Mutating a nanobody against an IclR helix-turn-helix domain

A lone histidine on a helix offered the only aromatic side chain at this site on an IclR helix-turn-helix domain-containing protein from Actinomadura. The rest of the site included nonpolar residues on beta strands, small loop residues and a few charges. The binder was a nanobody, numbered here sequentially along its chain rather than by an antibody scheme. All structures and changes in binding were computed, and none was measured at the bench.

Target: MASEKQSMVRSLQRGLQLMNAVGEQGPVHAKQLARHTGVPLATVYHLLRTLLHDRYVVRLGDGSYVLGPALHAAHGGSTRYAVAAMDAKRCEI

Starting nanobody: DVQLVESGGGLVQPGGSLRLSCAASESISSIFLMAWYRQGPGEQRELVAVIYSNGRALYADSVKGRFTISRDNAKNMVYLLMSNLRPEDTAVYYCNRGDGDPWGQGTQVTVSS

Structure prediction before any mutation:
């Protein structure tokens, strides 16, 4: 018998799908994200709220989305390691 | 607050080129992204191009391959080089820090045969 597939955390998977779609298709609007990912539009908006809050995405002046500073260097062109260190609160790593 | 002033617009023929400038009143080196928008007659303002602080650029599909956004942090300038211009590129062009408020006066680009 084929082994059971491991379950995934659905909301995390969808959030990662959205971030990938924003990175690939940005600048992109929420309706386009819903079409591309197959995630219902209402769910797209809920996930975008979290991604906006934590600065993984930015909403531009025309309502489209691009990747935000949580994934990019934000202070003077530092490496990814420096950006991660600046944004870390006390963390396990 | 950073003041942004657009310039370099004008009248050009189809197929022509034009370079727009965006002068900032303060250092832009720490600003995560800068963007160009445009608004044609009777139309909503639309995104044209984005440039991140690390120099990576993104473009609207309608201008890919024809327009180039760049930034010069030493001069506090953002540029939009427009090539192979078409009549549908006719618009007022605005420079902004991405979120769209406040908007400047913009610079008019008119492409007519």

In the starting model, binder F32 in CDR1 lay against target G68, P69 and H72, and binder L33 against target L60. In CDR2, Y52 touched target H72 and hydrogen-bonded to the backbone of L67, while L58 covered target P27 and V66. Framework residues Y37 and L47 met the target around G61 and D62, and G98 in CDR3 formed a backbone hydrogen bond with target G61. Each variant was compared with its parent, the best design up to that point.

Were the binder to take on F32Y, Y52D and G98A, the predicted result was a large loss of binding. The model could not place this variant reliably. All three positions had touched the target, and swapping the ring at 52 for a short, charged side chain may have been costly, but the mutations could not be judged separately.

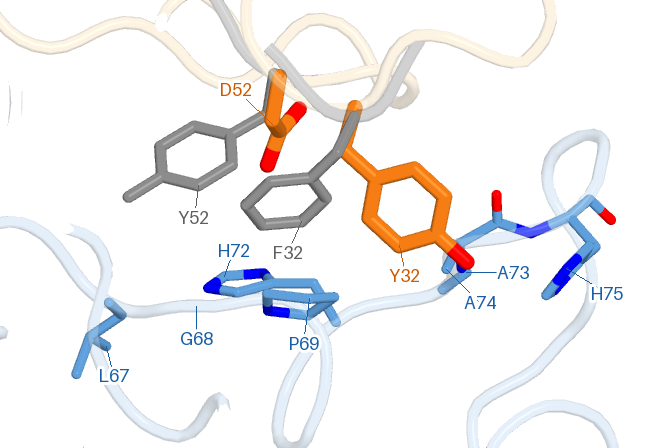
F32Y and Y52D laid onto the parent's pose near target L67, P69 and H72, with old side chains gray, new ones orange and target residues blue. The close-ups each come from a single predicted structure, whose polar contacts are dashed; the text follows the consensus of the predictions, so the two can differ.

From what the model said, L33A likely diminished binding greatly. Binder L33 had rested on target L60, and with alanine no dependable pose emerged. This parent apparently needed the larger side chain to cover that nonpolar spot.

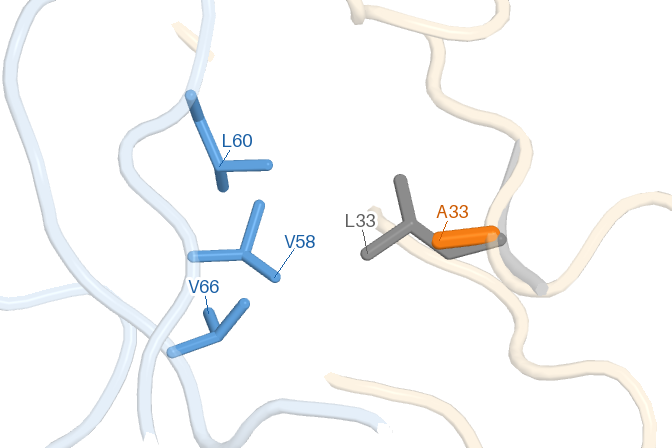
L33A laid onto the parent's pose, with target V58, L60 and V66.

For S30T, the computed binding verdict was neutral. Neither serine nor threonine at this CDR1 position kept in contact with the target, so the added methyl group had little to act on. The parent stayed.

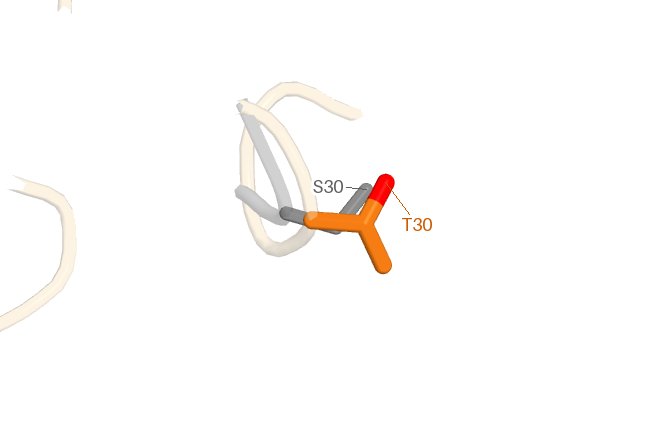
S30T, with no target residue near enough to draw.

D99N with D101E was likely, relative to the parent, neutral for predicted binding. In CDR3, D99 had grazed target R59 and G61, and asparagine grazed only R59. Position 101 made no lasting contact with either side chain. These mild changes at the margin were not kept.

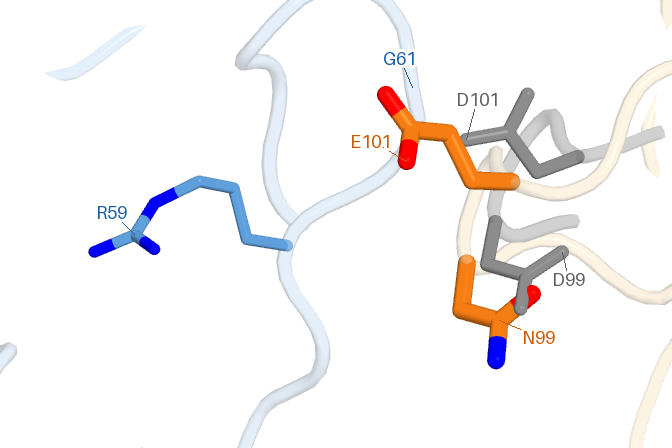
D99N and D101E, with target R59 and G61.

Were the binder to take on S30T, L58H and G98E, the expected result was an improvement in binding. Binder E98 gave up glycine's backbone bond to target G61 but formed a salt bridge with target R55 and lay against V58. Glutamate suited that spot, with a nonpolar stem for the valine and a negative tip for the arginine. Binder H58 kept target P27 and left V66, while T30 stayed clear of the target.

The pose shifted, costing the hydrogen bonds from binder L47 to target D62 and from binder Y52 to target L67. The salt bridge was a plausible source of the gain, though no variant isolated it. All three mutations entered the new parent.

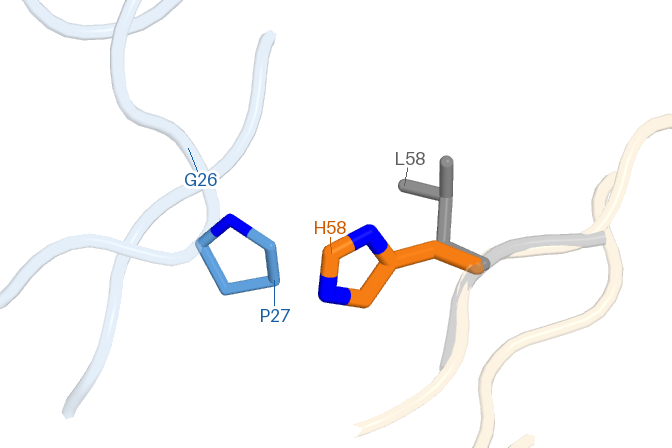
L58H near target G26 and P27, with the old binder laid onto the new pose.

According to the model, F32I likely weakened binding severely. In this parent, binder F32 spread across target V58, L67, G68 and P69, whereas the isoleucine variant found no convincing pose. Isoleucine is also hydrophobic, so the missing property was probably shape: a flat ring can lie over glycine and proline in a way that a branched chain cannot.

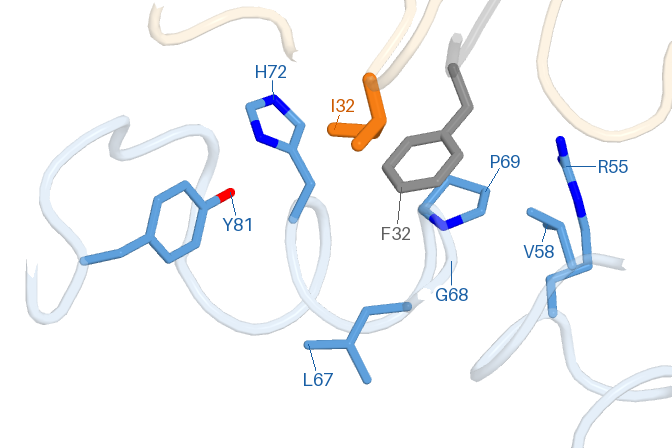
F32I, with target R55, V58, L67, G68, P69 and H72.

Looking at F32W, the predicted verdict was favorable. Tryptophan kept target V58, G68 and P69, reached H72, and hydrogen-bonded to the backbone of L67. Its larger ring system carries an NH donor that phenylalanine lacks, which seemed to suit a nonpolar patch with accessible backbone. Elsewhere, binder D99 gained a hydrogen bond to the backbone of target R59, and binder R97 came close to the similarly charged target R55. This variant became the parent.

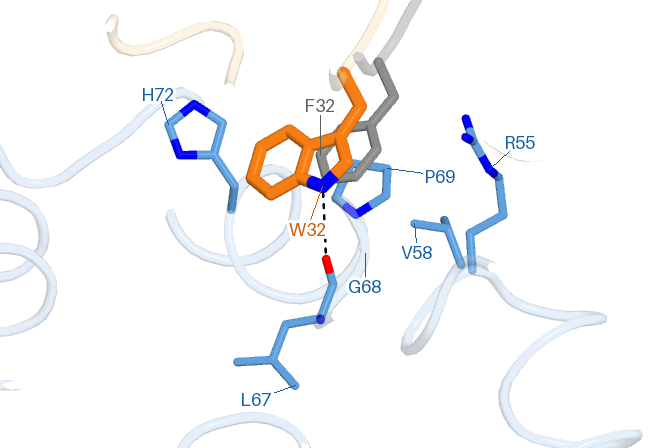
F32W, with target R55, V58, L67, G68, P69 and H72.

Relative to that parent, S53G was predicted to be detrimental to binding. Neither residue at this CDR2 position held on to the target, yet the pose moved and binder R97 drew away from target R55. The contacts did not explain the loss, though glycine may have loosened the loop.

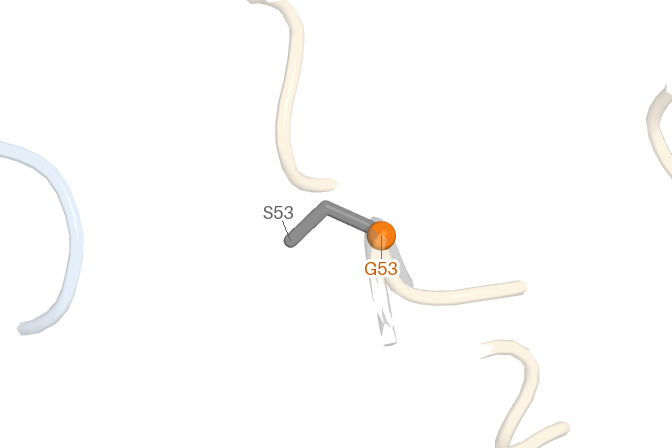
S53G with the old binder laid onto the new pose, and no target residue near enough to draw.

Were the binder to carry Y52M, the modelled result was a loss of binding. Tyrosine by now only brushed target V66, and methionine brushed L67 instead. Binder H58 gained a hydrogen bond to the backbone of target G26, while the bond D99 had recently gained to target R59 disappeared, as did the closeness of binder R97 to target R55. Any cost may have been indirect, and the parent stayed.

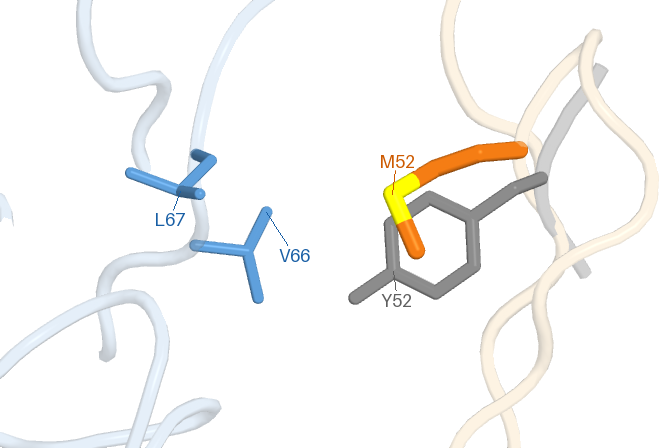
Y52M, with target V66 and L67.

By the model's account, R56S, E98Y and D99A together likely diminished binding sharply. No reliable pose remained. Binder R56 in CDR2 had made no steady contact, but E98 had paired with target R55, and D99 had bonded to the backbone of target R59. Removing both acids beside these arginines was a plausible cause, although the mutations were not separated.

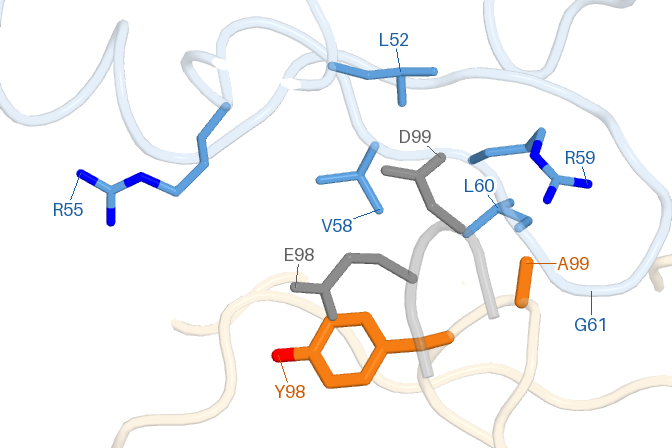
E98Y and D99A, with target R55, V58, R59, L60 and G61.

For H58K, the computed verdict was unfavorable. Binder H58 had lain against target P27, and lysine traded that for a hydrogen bond to the backbone of target G26. A flexible charged chain seemed a poor substitute for covering the proline, which leucine and histidine had both done.

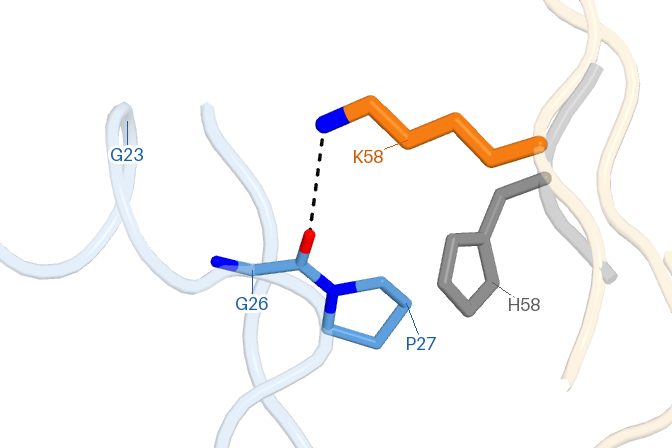
H58K, with target G23, G26 and P27.

The set W32F, L33T and D99I was predicted to be highly detrimental relative to the parent. The pose shifted, and F32 held none of the tryptophan's contacts. Binder T33 only skimmed target L60 and V66, while I99 kept the backbone bond with target R59 and leaned on R59 and G61. New contacts from binder Y52 to target V66 and from H58 to G26 did not compensate. Phenylalanine had engaged the target in earlier parents, so its detachment probably reflected the combination.

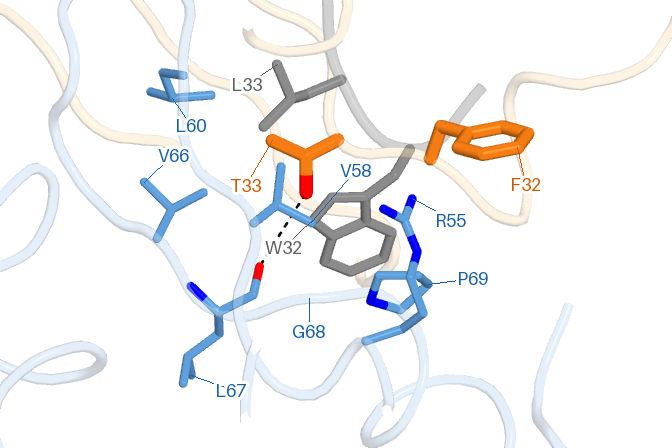
W32F and L33T, with target V58, L60, V66, L67, G68 and P69.

Were the binder to take on L33V, N54D and E98M, the expected result was weaker binding. The nanobody adopted a different pose, with V33 on target P69 instead of L60, and position 54 in CDR2 still free of steady contact. Binder M98 touched target V58 and P69 and made a backbone hydrogen bond to R55, but it had no charge for a salt bridge. That loss may have contributed, although the new pose made blame hard to assign.

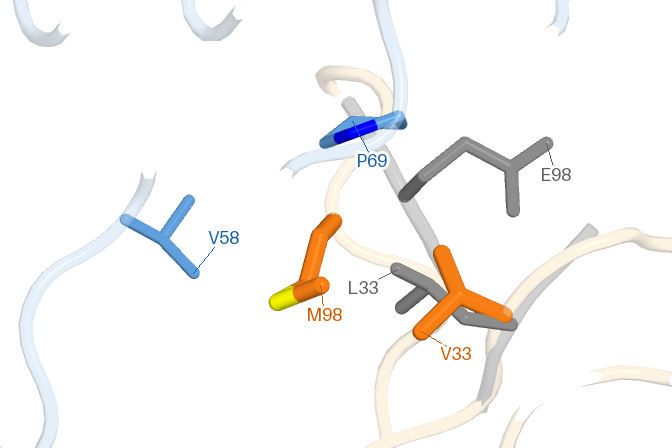
E98M and L33V near target V58 and P69, with the old binder laid onto the new pose.

From what the model said, L33F, V50A and N54R likely reduced binding greatly. The variant could not be placed with confidence. Binder L33 had rested on target L60, V50 in CDR2 had grazed it, and N54 had been free. Enlarging one neighbor of L60 while shrinking another may have spoiled the fit, but the arginine could not be ruled out.

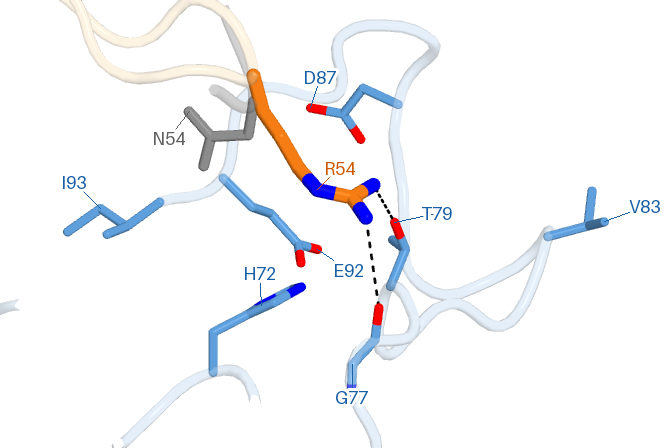
N54R, with target H72, G77, T79, V83, D87, E92 and I93.

Looking at N54F, the predicted verdict was unfavorable. Like asparagine, phenylalanine found no steady partner, and binder R97 again moved away from target R55. The contacts offered no clear reason for the decline, and the parent stayed.

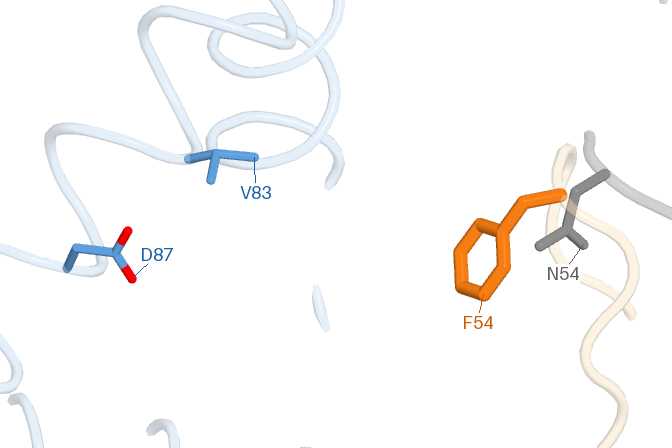
N54F, with target V83 and D87.

L33A with Y52M was likely, relative to the parent, beneficial for predicted binding. Binder A33 only grazed target V58 and L60, and M52 brushed V66 as tyrosine had. Binder V50, however, now settled against target L60. Binder R97 moved away from target R55, and D99 lost one of its bonds to the R59 backbone.

Y52M alone had fared worse in this same parent, so adding alanine made the difference here, even though L33A had fared far worse in the starting design. Perhaps, with W32 and E98 holding the interface, a smaller residue at 33 let V50 take over at L60. Both mutations were carried forward.

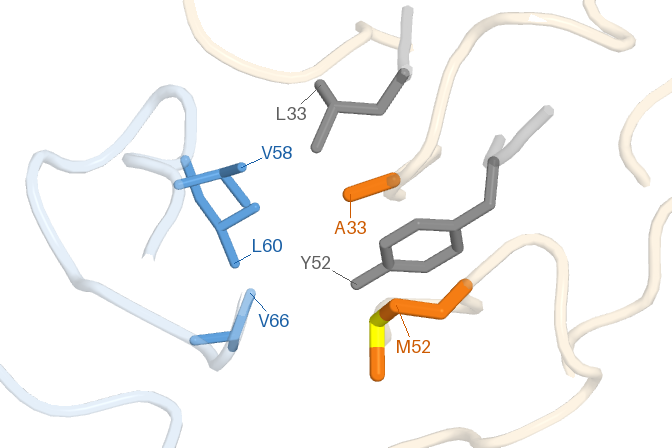
L33A and Y52M, with target V58, L60 and V66.

Were the binder to take on D99G, the predicted result was essentially no change in binding. Glycine lost the salt bridge that D99 made with target R59 in this parent but kept the backbone-to-backbone hydrogen bond. The main chain therefore seemed to matter more than the charge, and the parent stayed.

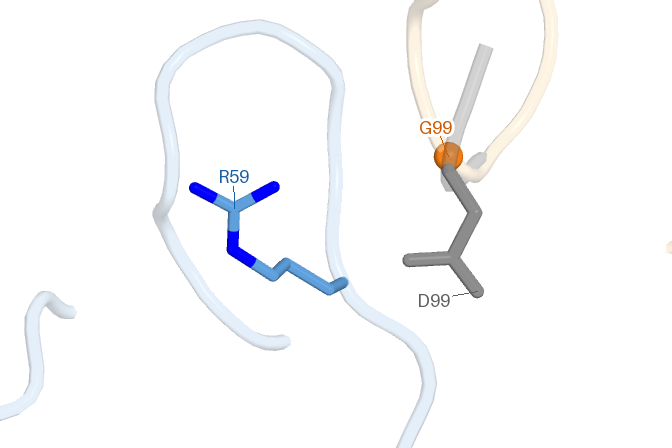
D99G, with target R59.

The best design overall carried S30T, F32W, L33A, Y52M, L58H and G98E. Its predicted binding was far better than that of the start, with moderate confidence in the modelled interface.

Final nanobody: DVQLVESGGGLVQPGGSLRLSCAASESISTIWAMAWYRQGPGEQRELVAVIMSNGRAHYADSVKGRFTISRDNAKNMVYLLMSNLRPEDTAVYYCNREDGDPWGQGTQVTVSS

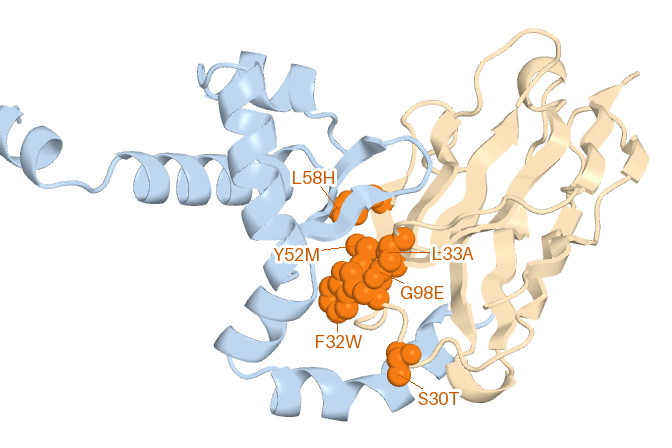
The final complex, with the target pale blue, the binder pale orange and side chains that differ from the start as orange spheres.

For this target, the predictions favored a broad aromatic ring at binder position 32, best supplied by tryptophan, which covered target V58, G68, P69 and H72 and bonded to the L67 backbone. They favored designs with glutamate at binder 98, reaching over target V58 to R55, and histidine at binder 58, against target P27. Target L60 called for nonpolar cover, finally provided by binder L47 and V50, with alanine at 33 favored only alongside M52 in the later parent. Framework Y37 and W103 lay against target G61, and binder 99 bonded to target R59 through its backbone with little need for a side chain.

The predictions argued against isoleucine at binder 32, lysine at 58, glycine at 53, phenylalanine at 54, and combinations that removed E98. They also cautioned against judging binder positions 33 and 52 separately, since mutations that each lowered predicted binding when tried alone raised it as a pair.